# Reshaping a nanobody against a bacterial acyl-CoA thioesterase

The target is a bacterial acyl-CoA thioesterase, an enzyme that hydrolyses acyl-CoA to a free acid and coenzyme A.

Target sequence: MTNEQMLAFSNQDRFAAHCGCELIEACNGKAKTRMVVKKEHLNGAGVVHGGAIFTLADFAFAMASNSHGNLALAINVTVSFMTAVKTGVLTAEVNEISRNHKLAAYVMRVTGEKGDLVASLQGTVYRKKDQLPLNSAVPTD

Starting nanobody: QVQLVETGGGLVQPGGSLRLSCTASGFTGVIGGMTWYRQAPGKQRELVAVIYLGSGSTNYTDSVRGRFTISRDNTKNMVYLQMNSLKPEDTAVYYCNVMGSESWGQGTQVTVSS

Predicted complex (target, then binder):
């Protein structure tokens, strides 16, 4: 898929947008995303919510797994949280480790501004024959 | 209720410039970014530019890269599209949008013709 197509697809993820996730790049089973930490991301202990960290990584996972043009649907994701974070910028990086016509597997890392590991993830998608829906329905009426 | 108002469109000669403005109101919570779309007659609406509200990073479609600049007013809910070196193929209705929203304004017409 082209950079324009990946950018357009990224804008359709309403939940990632609500959480402030940003696409840095995505192509050929790889993706990188970013989230600037805000007060709305913090849990009751004053650190970034595990759900926010997961959402950032899941956004990158969706970008990477759909970058081949087939619709890819997540089957599972496992997350391990390594370091609490209170502020700054979080970055998720996703790499494809295997792909066939039905399944693909990914490893993902969330890092802080200093490159410290915040979370480690792995996930698997089911690859459908259907093409990725790239046209956002923009009401004309 | 998200409300979007686009202004600044008009008729301009090829090579000319226009600056579009967008005011967004009625939204709450964390917002990932603001976008500009355009729709030419008989074509589907296409993404033009995005600005992320967290980092301030921008991105563009290849057809406008280097000619268009998306920016925002940090103290107001205003987003701009500076359009330089306009071409006839840039003729379209231009819409701004809050990323992830399904609300649309009326848009603003840009016509590039001699």

The site on the target includes helical residues (E4, L7, N11, R14, A17, H18, E40), strand residues (E22, L23, R34) and loop residues (K38, V138, P139). Numbering runs sequentially along each chain and follows no antibody scheme.

All structures and binding changes here are computed by a model that scores predicted interfaces; none is measured. Each design makes replacements in the template, the best nanobody so far, whose binding loops are CDR1, CDR2 and CDR3.

## G54L and E102T

In CDR2, the backbone of G54 hydrogen-bonds to target E22, while E102 in CDR3 forms a salt bridge with target R14. What do G54L and E102T do together?

Predicted affinity is far lower, and the model cannot place the nanobody reliably. Losing glycine's flexibility or the charge pair could be responsible.

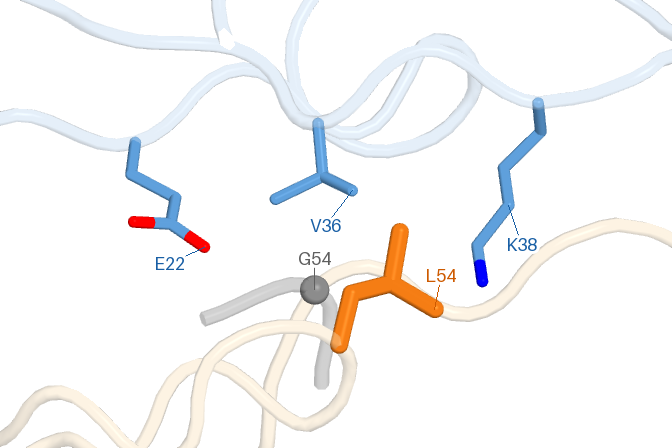
G54L beside target E22, V36 and K38, with the old side chain gray, the new one orange and target residues blue. Dashes in these pictures mark polar contacts in a single prediction; the text goes by what most predictions agree on, which may be fewer bonds.

## G32M and E102H

G32 in CDR1 makes a backbone-to-backbone hydrogen bond with target A17, and binder E102 pairs with target R14. How does G32M with E102H fare?

This design is far inferior by the score, with no dependable binding geometry. Such a close backbone approach may leave no room for methionine, although histidine could share the blame.

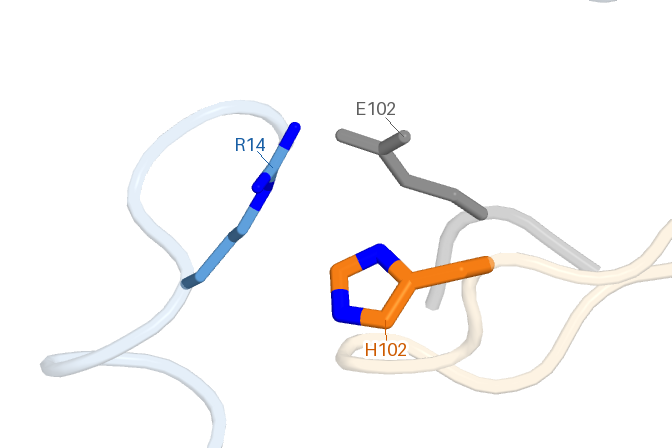
E102H near target R14, laid onto the template's pose.

## G100N

G100 in CDR3 only grazes target N11, R14 and A17. What happens when G100N gives it a polar side chain?

The replacement is predicted to be very harmful. The asparagine rests against target H18, and binder Y52 gains contact with target L23. These added contacts do not explain the loss.

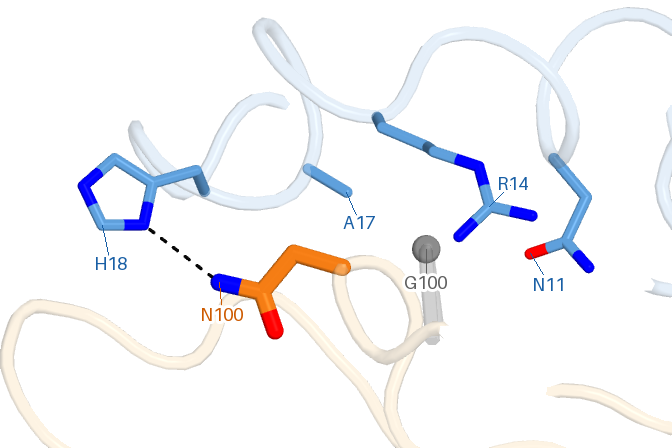
G100N among target N11, R14, A17 and H18.

## V30I and G100A

V30 in CDR1 lies against target H18 and E40, while binder G100 skims target N11, R14 and A17. What follows when V30I and G100A add one carbon each?

Predicted affinity is much lower, and the docking becomes uncertain. Without trustworthy contacts, the loss cannot be traced to either replacement.

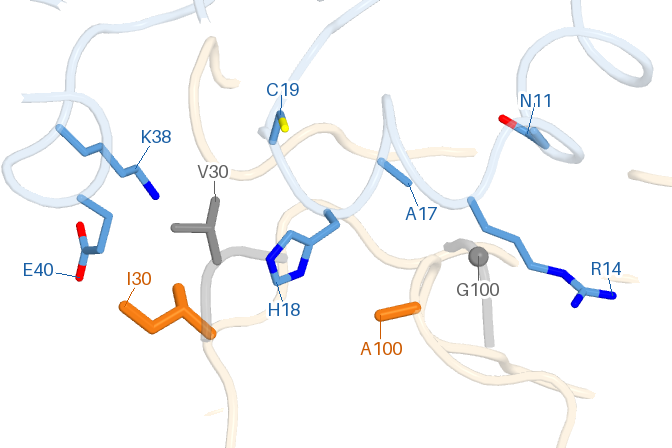
V30I and G100A on the template's pose, with target N11, R14, A17, H18 and E40.

## V30S

Suppose V30S puts a small hydroxyl group where the binder's valine meets target H18 and E40. Which way does the prediction move?

Hardly at all: the replacement is predicted to be harmless, and the template stays. Serine hydrogen-bonds to target K38, while binder G54 loses its bond to target E22. The new polar contact may offset what is given up.

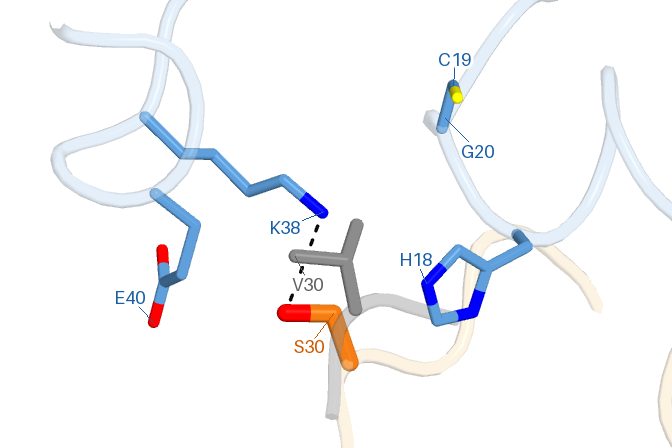
V30S with target H18, K38 and E40.

## I31A

I31 in CDR1 makes only glancing contact with target A17. What comes of trimming it with I31A?

The design is superior by the score and becomes the template. Alanine touches target A17 just as lightly, and binder M99 loses its contact with that residue. The contacts offer no explanation; perhaps the loop settles more easily without the bulk.

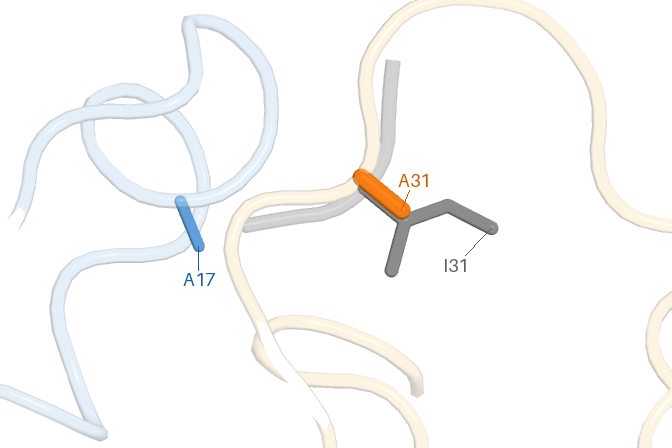
I31A next to target A17.

## Y52Q and S57N

In CDR2, Y52 leans on target E22 and hydrogen-bonds to the backbone of target L23, while S57 brushes target R34. How do the amides of Y52Q and S57N compare?

They are predicted to be very harmful, and no convincing complex emerges. Glutamine can hydrogen-bond but lacks tyrosine's broad ring, a plausible cause that cannot be separated from S57N.

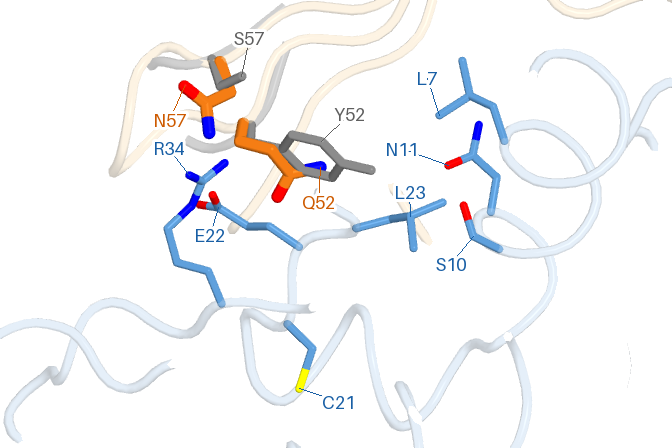
Y52Q and S57N on the template's pose, with target E22, L23 and R34.

## T35G and E102F

T35 in CDR1 scarcely reaches target N11, and binder E102 holds its salt bridge to target R14. Where do T35G and E102F take the design?

Predicted affinity is lower. Phenylalanine still lies against target R14, but the glycine has no lasting contact. Binder Y37 and L47 now reach target N11, binder R45 bonds to the backbone of target V138, and L47 leaves target A8. Depriving the arginine of a polar partner, or loosening the fold with glycine, may outweigh the gains.

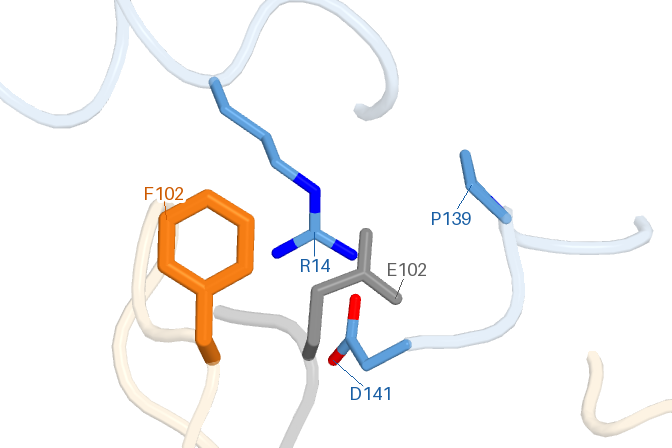
E102F with target R14, P139 and D141.

## V50A and S55G

In CDR2, V50 covers target L7, while S55 hydrogen-bonds to target E22 through backbone and side chain and touches target R34. What if V50A and S55G shrink both?

The result is far inferior by the score, and its placement on the target is unreliable. Hydrophobic cover and a hydroxyl suited to glutamate disappear together, so either may matter.

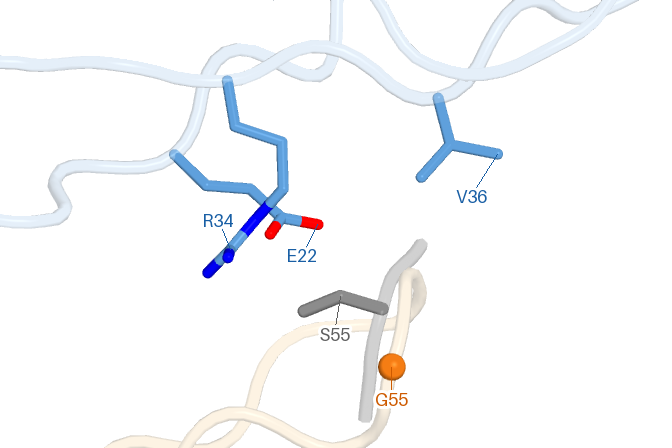
S55G on the template's pose, near target E22, R34 and V36.

## V30I and E102Y

In this template, binder V30 contacts target C19, K38 and E40, and binder E102 still pairs with target R14. What is the effect of V30I with E102Y?

Predicted affinity is higher, and both replacements join I31A in the template. Isoleucine lies against target K38, E40 and H41. Tyrosine both rests on target R14 and hydrogen-bonds to it, a bond that phenylalanine's side chain cannot make. The longer hydrophobic reach and the polar ring are each plausible contributors.

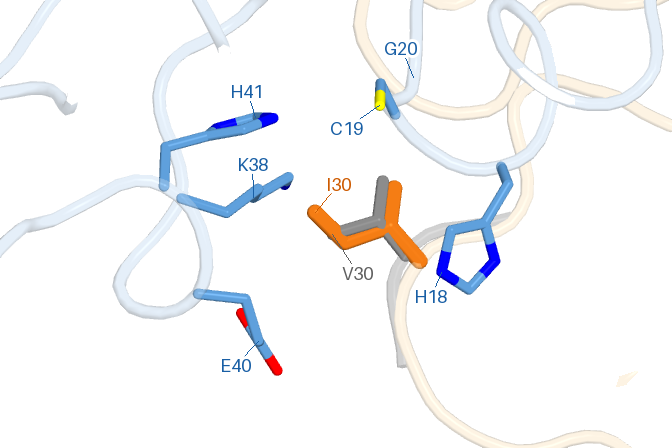
V30I among target C19, K38, E40 and H41.

## I30V and G33A

Binder I30 now touches target K38, E40 and H41, whereas G33 in CDR1 has no consistent partner. How do I30V and G33A change matters?

The pair is predicted to be strongly harmful. Valine keeps only target E40, alanine finds no steady contact, and binder S55 loses target R34. Reduced packing may contribute, as may a methyl group disturbing the loop at position 33.

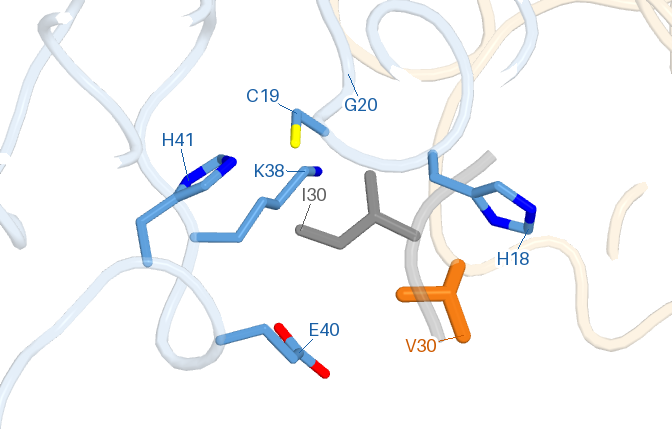
I30V with target K38, E40 and H41.

## G33R

With binder G33 making no regular target contact, what does the long, charged side chain of G33R bring?

The design is inferior by the score. Arginine hydrogen-bonds to the backbone and side chain of target N11 and packs against target N11 and A17. However, binder L47 loses target A8, binder Y52 its bond to target L23, and binder S55 its contact with target R34. The new grip seems to come at the expense of the fit elsewhere.

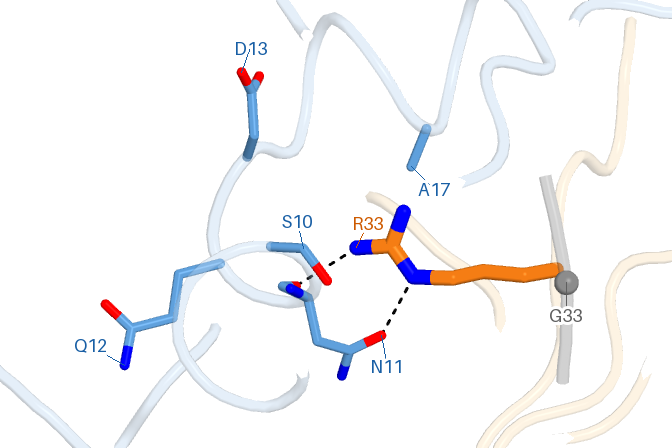
G33R near target N11, D13 and A17.

## Y52H

Binder Y52 sits against target E22 and L23 and bonds to the latter's backbone. How does the smaller ring of Y52H perform?

Predicted affinity is far lower, and the model finds no reliable arrangement. This time position 52 is isolated. Histidine probably lacks the length and surface with which tyrosine engages the target strand.

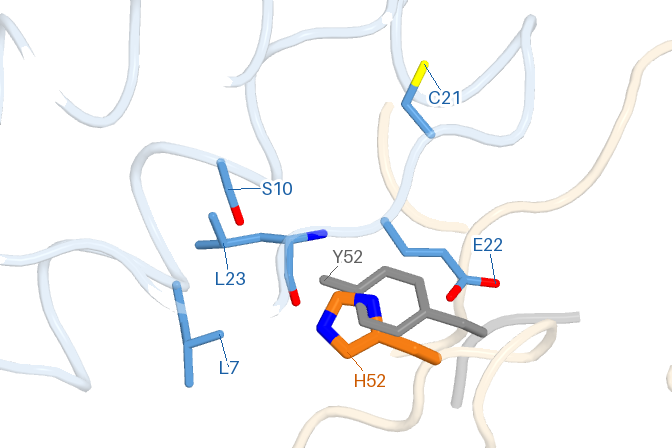
Y52H on the template's pose, with target L7, E22 and L23.

## G32L and T35I

Binder G32 retains its backbone bond to target A17, and binder T35 lightly touches target N11. What results from making both hydrophobic with G32L and T35I?

By the score the design is greatly inferior, and its contacts are too uncertain to read. Both designs that enlarge position 32 suffer this way, which suggests crowding, though each carries another replacement.

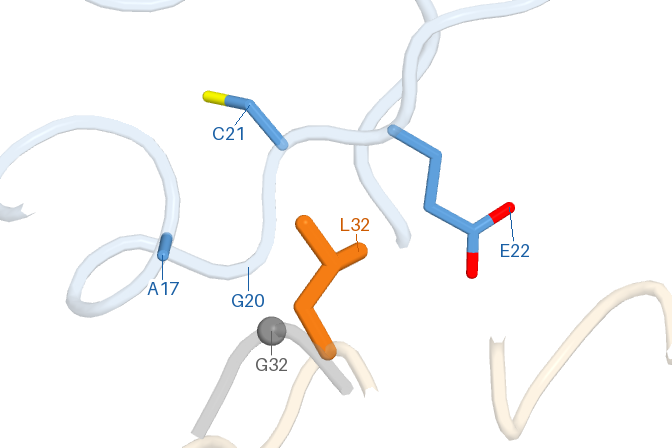
G32L on the template's pose, near target A17, G20, C21 and E22.

## G33R and M99N

Binder G33 lacks a steady partner, and M99 in CDR3 rests on target A17. What happens when G33R arrives with M99N?

The combination is predicted to be helpful and becomes the template. Arginine engages target N11 and A17 as before and also bonds to the backbone of target D13. Asparagine contacts target A17 and H18, hydrogen-bonding to the histidine. Binder F27 gains target H18, and binder I30 gains target C19.

Since G33R alone is inferior on the same template, M99N makes the difference here, perhaps by leaving arginine more room. Its effect without arginine is untested.

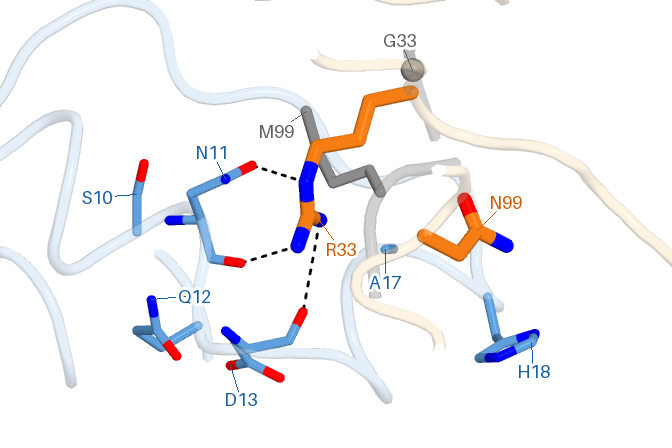
G33R and M99N with target N11, D13, A17 and H18.

## G100A

The backbone of binder G100 now hydrogen-bonds to target R14. What does the methyl group of G100A do in this setting?

Predicted affinity is essentially unchanged, so the template keeps glycine. The backbone bond survives, while binder R33 trades its bonds to target D13 and the target N11 side chain for the backbones of target S10 and C21. Binder K76 also moves clear of the like-charged target K38. A small side chain apparently fits here.

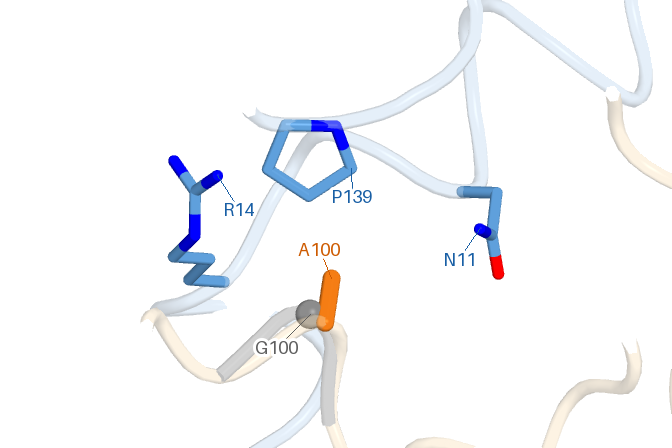
G100A beside target N11, R14 and P139.

## S55E and G100D

Binder S55 bonds to target E22 and touches target R34, and binder G100 bonds to target R14. With an arginine near each, how do the acids of S55E and G100D fare?

They are predicted to be harmful. Glutamate forms a salt bridge with target R34 and reaches target V36 and V89, but sits close to the negative target E22. Aspartate keeps the backbone bond and contacts target N11 and R14. Meanwhile binder R33, L47 and N99 lose contacts with target D13, A8 and H18, respectively. Repulsion or these disturbances may outweigh the salt bridge.

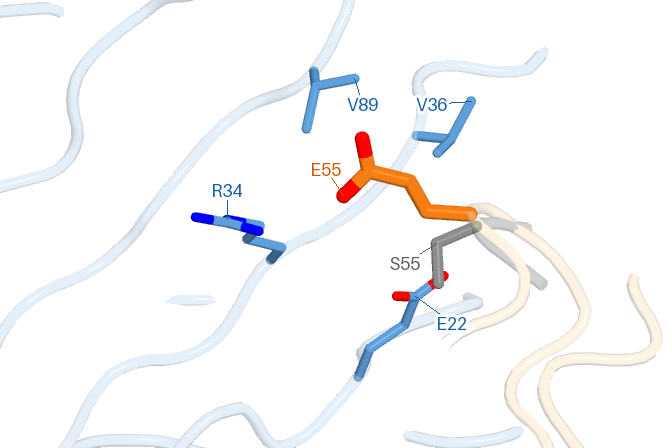
S55E among target E22, R34, V36 and V89.

## What this target wants

The best design carries V30I, I31A, G33R, M99N and E102Y. It is far superior to the start by the score, and its interface is predicted with confidence.

Final nanobody: QVQLVETGGGLVQPGGSLRLSCTASGFTGIAGRMTWYRQAPGKQRELVAVIYLGSGSTNYTDSVRGRFTISRDNTKNMVYLQMNSLKPEDTAVYYCNVNGSYSWGQGTQVTVSS

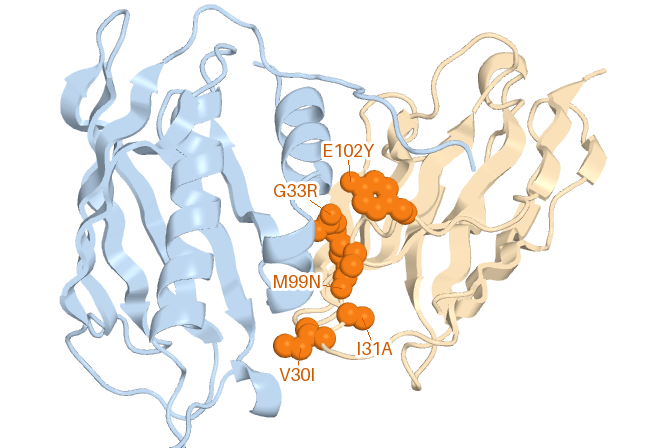
The final complex, with the target pale blue, the binder pale orange and side chains that differ from the start as orange spheres.

In CDR1, the predictions favor isoleucine at 30 against target C19, K38, E40 and H41, a small alanine at 31, and glycine at 32 for a close backbone approach to target A17. Arginine at 33, reaching target N11 and D13, is favored when accompanied by asparagine at 99, which bonds to target H18.

In CDR2, they favor keeping tyrosine at 52 against target E22 and L23. Paired replacements also suggest keeping valine at 50 over target L7, and glycine at 54 and serine at 55 as hydrogen-bond donors to target E22. In CDR3, target R14 is well served by glycine or alanine at 100 and tyrosine at 102, with no salt bridge required.

The predictions argue against histidine at 52 and asparagine at 100 and, less directly, against bulk at 32 and acids at 55 and 100. Added contacts alone are a poor guide, since several inferior designs gain some while losing others across the interface.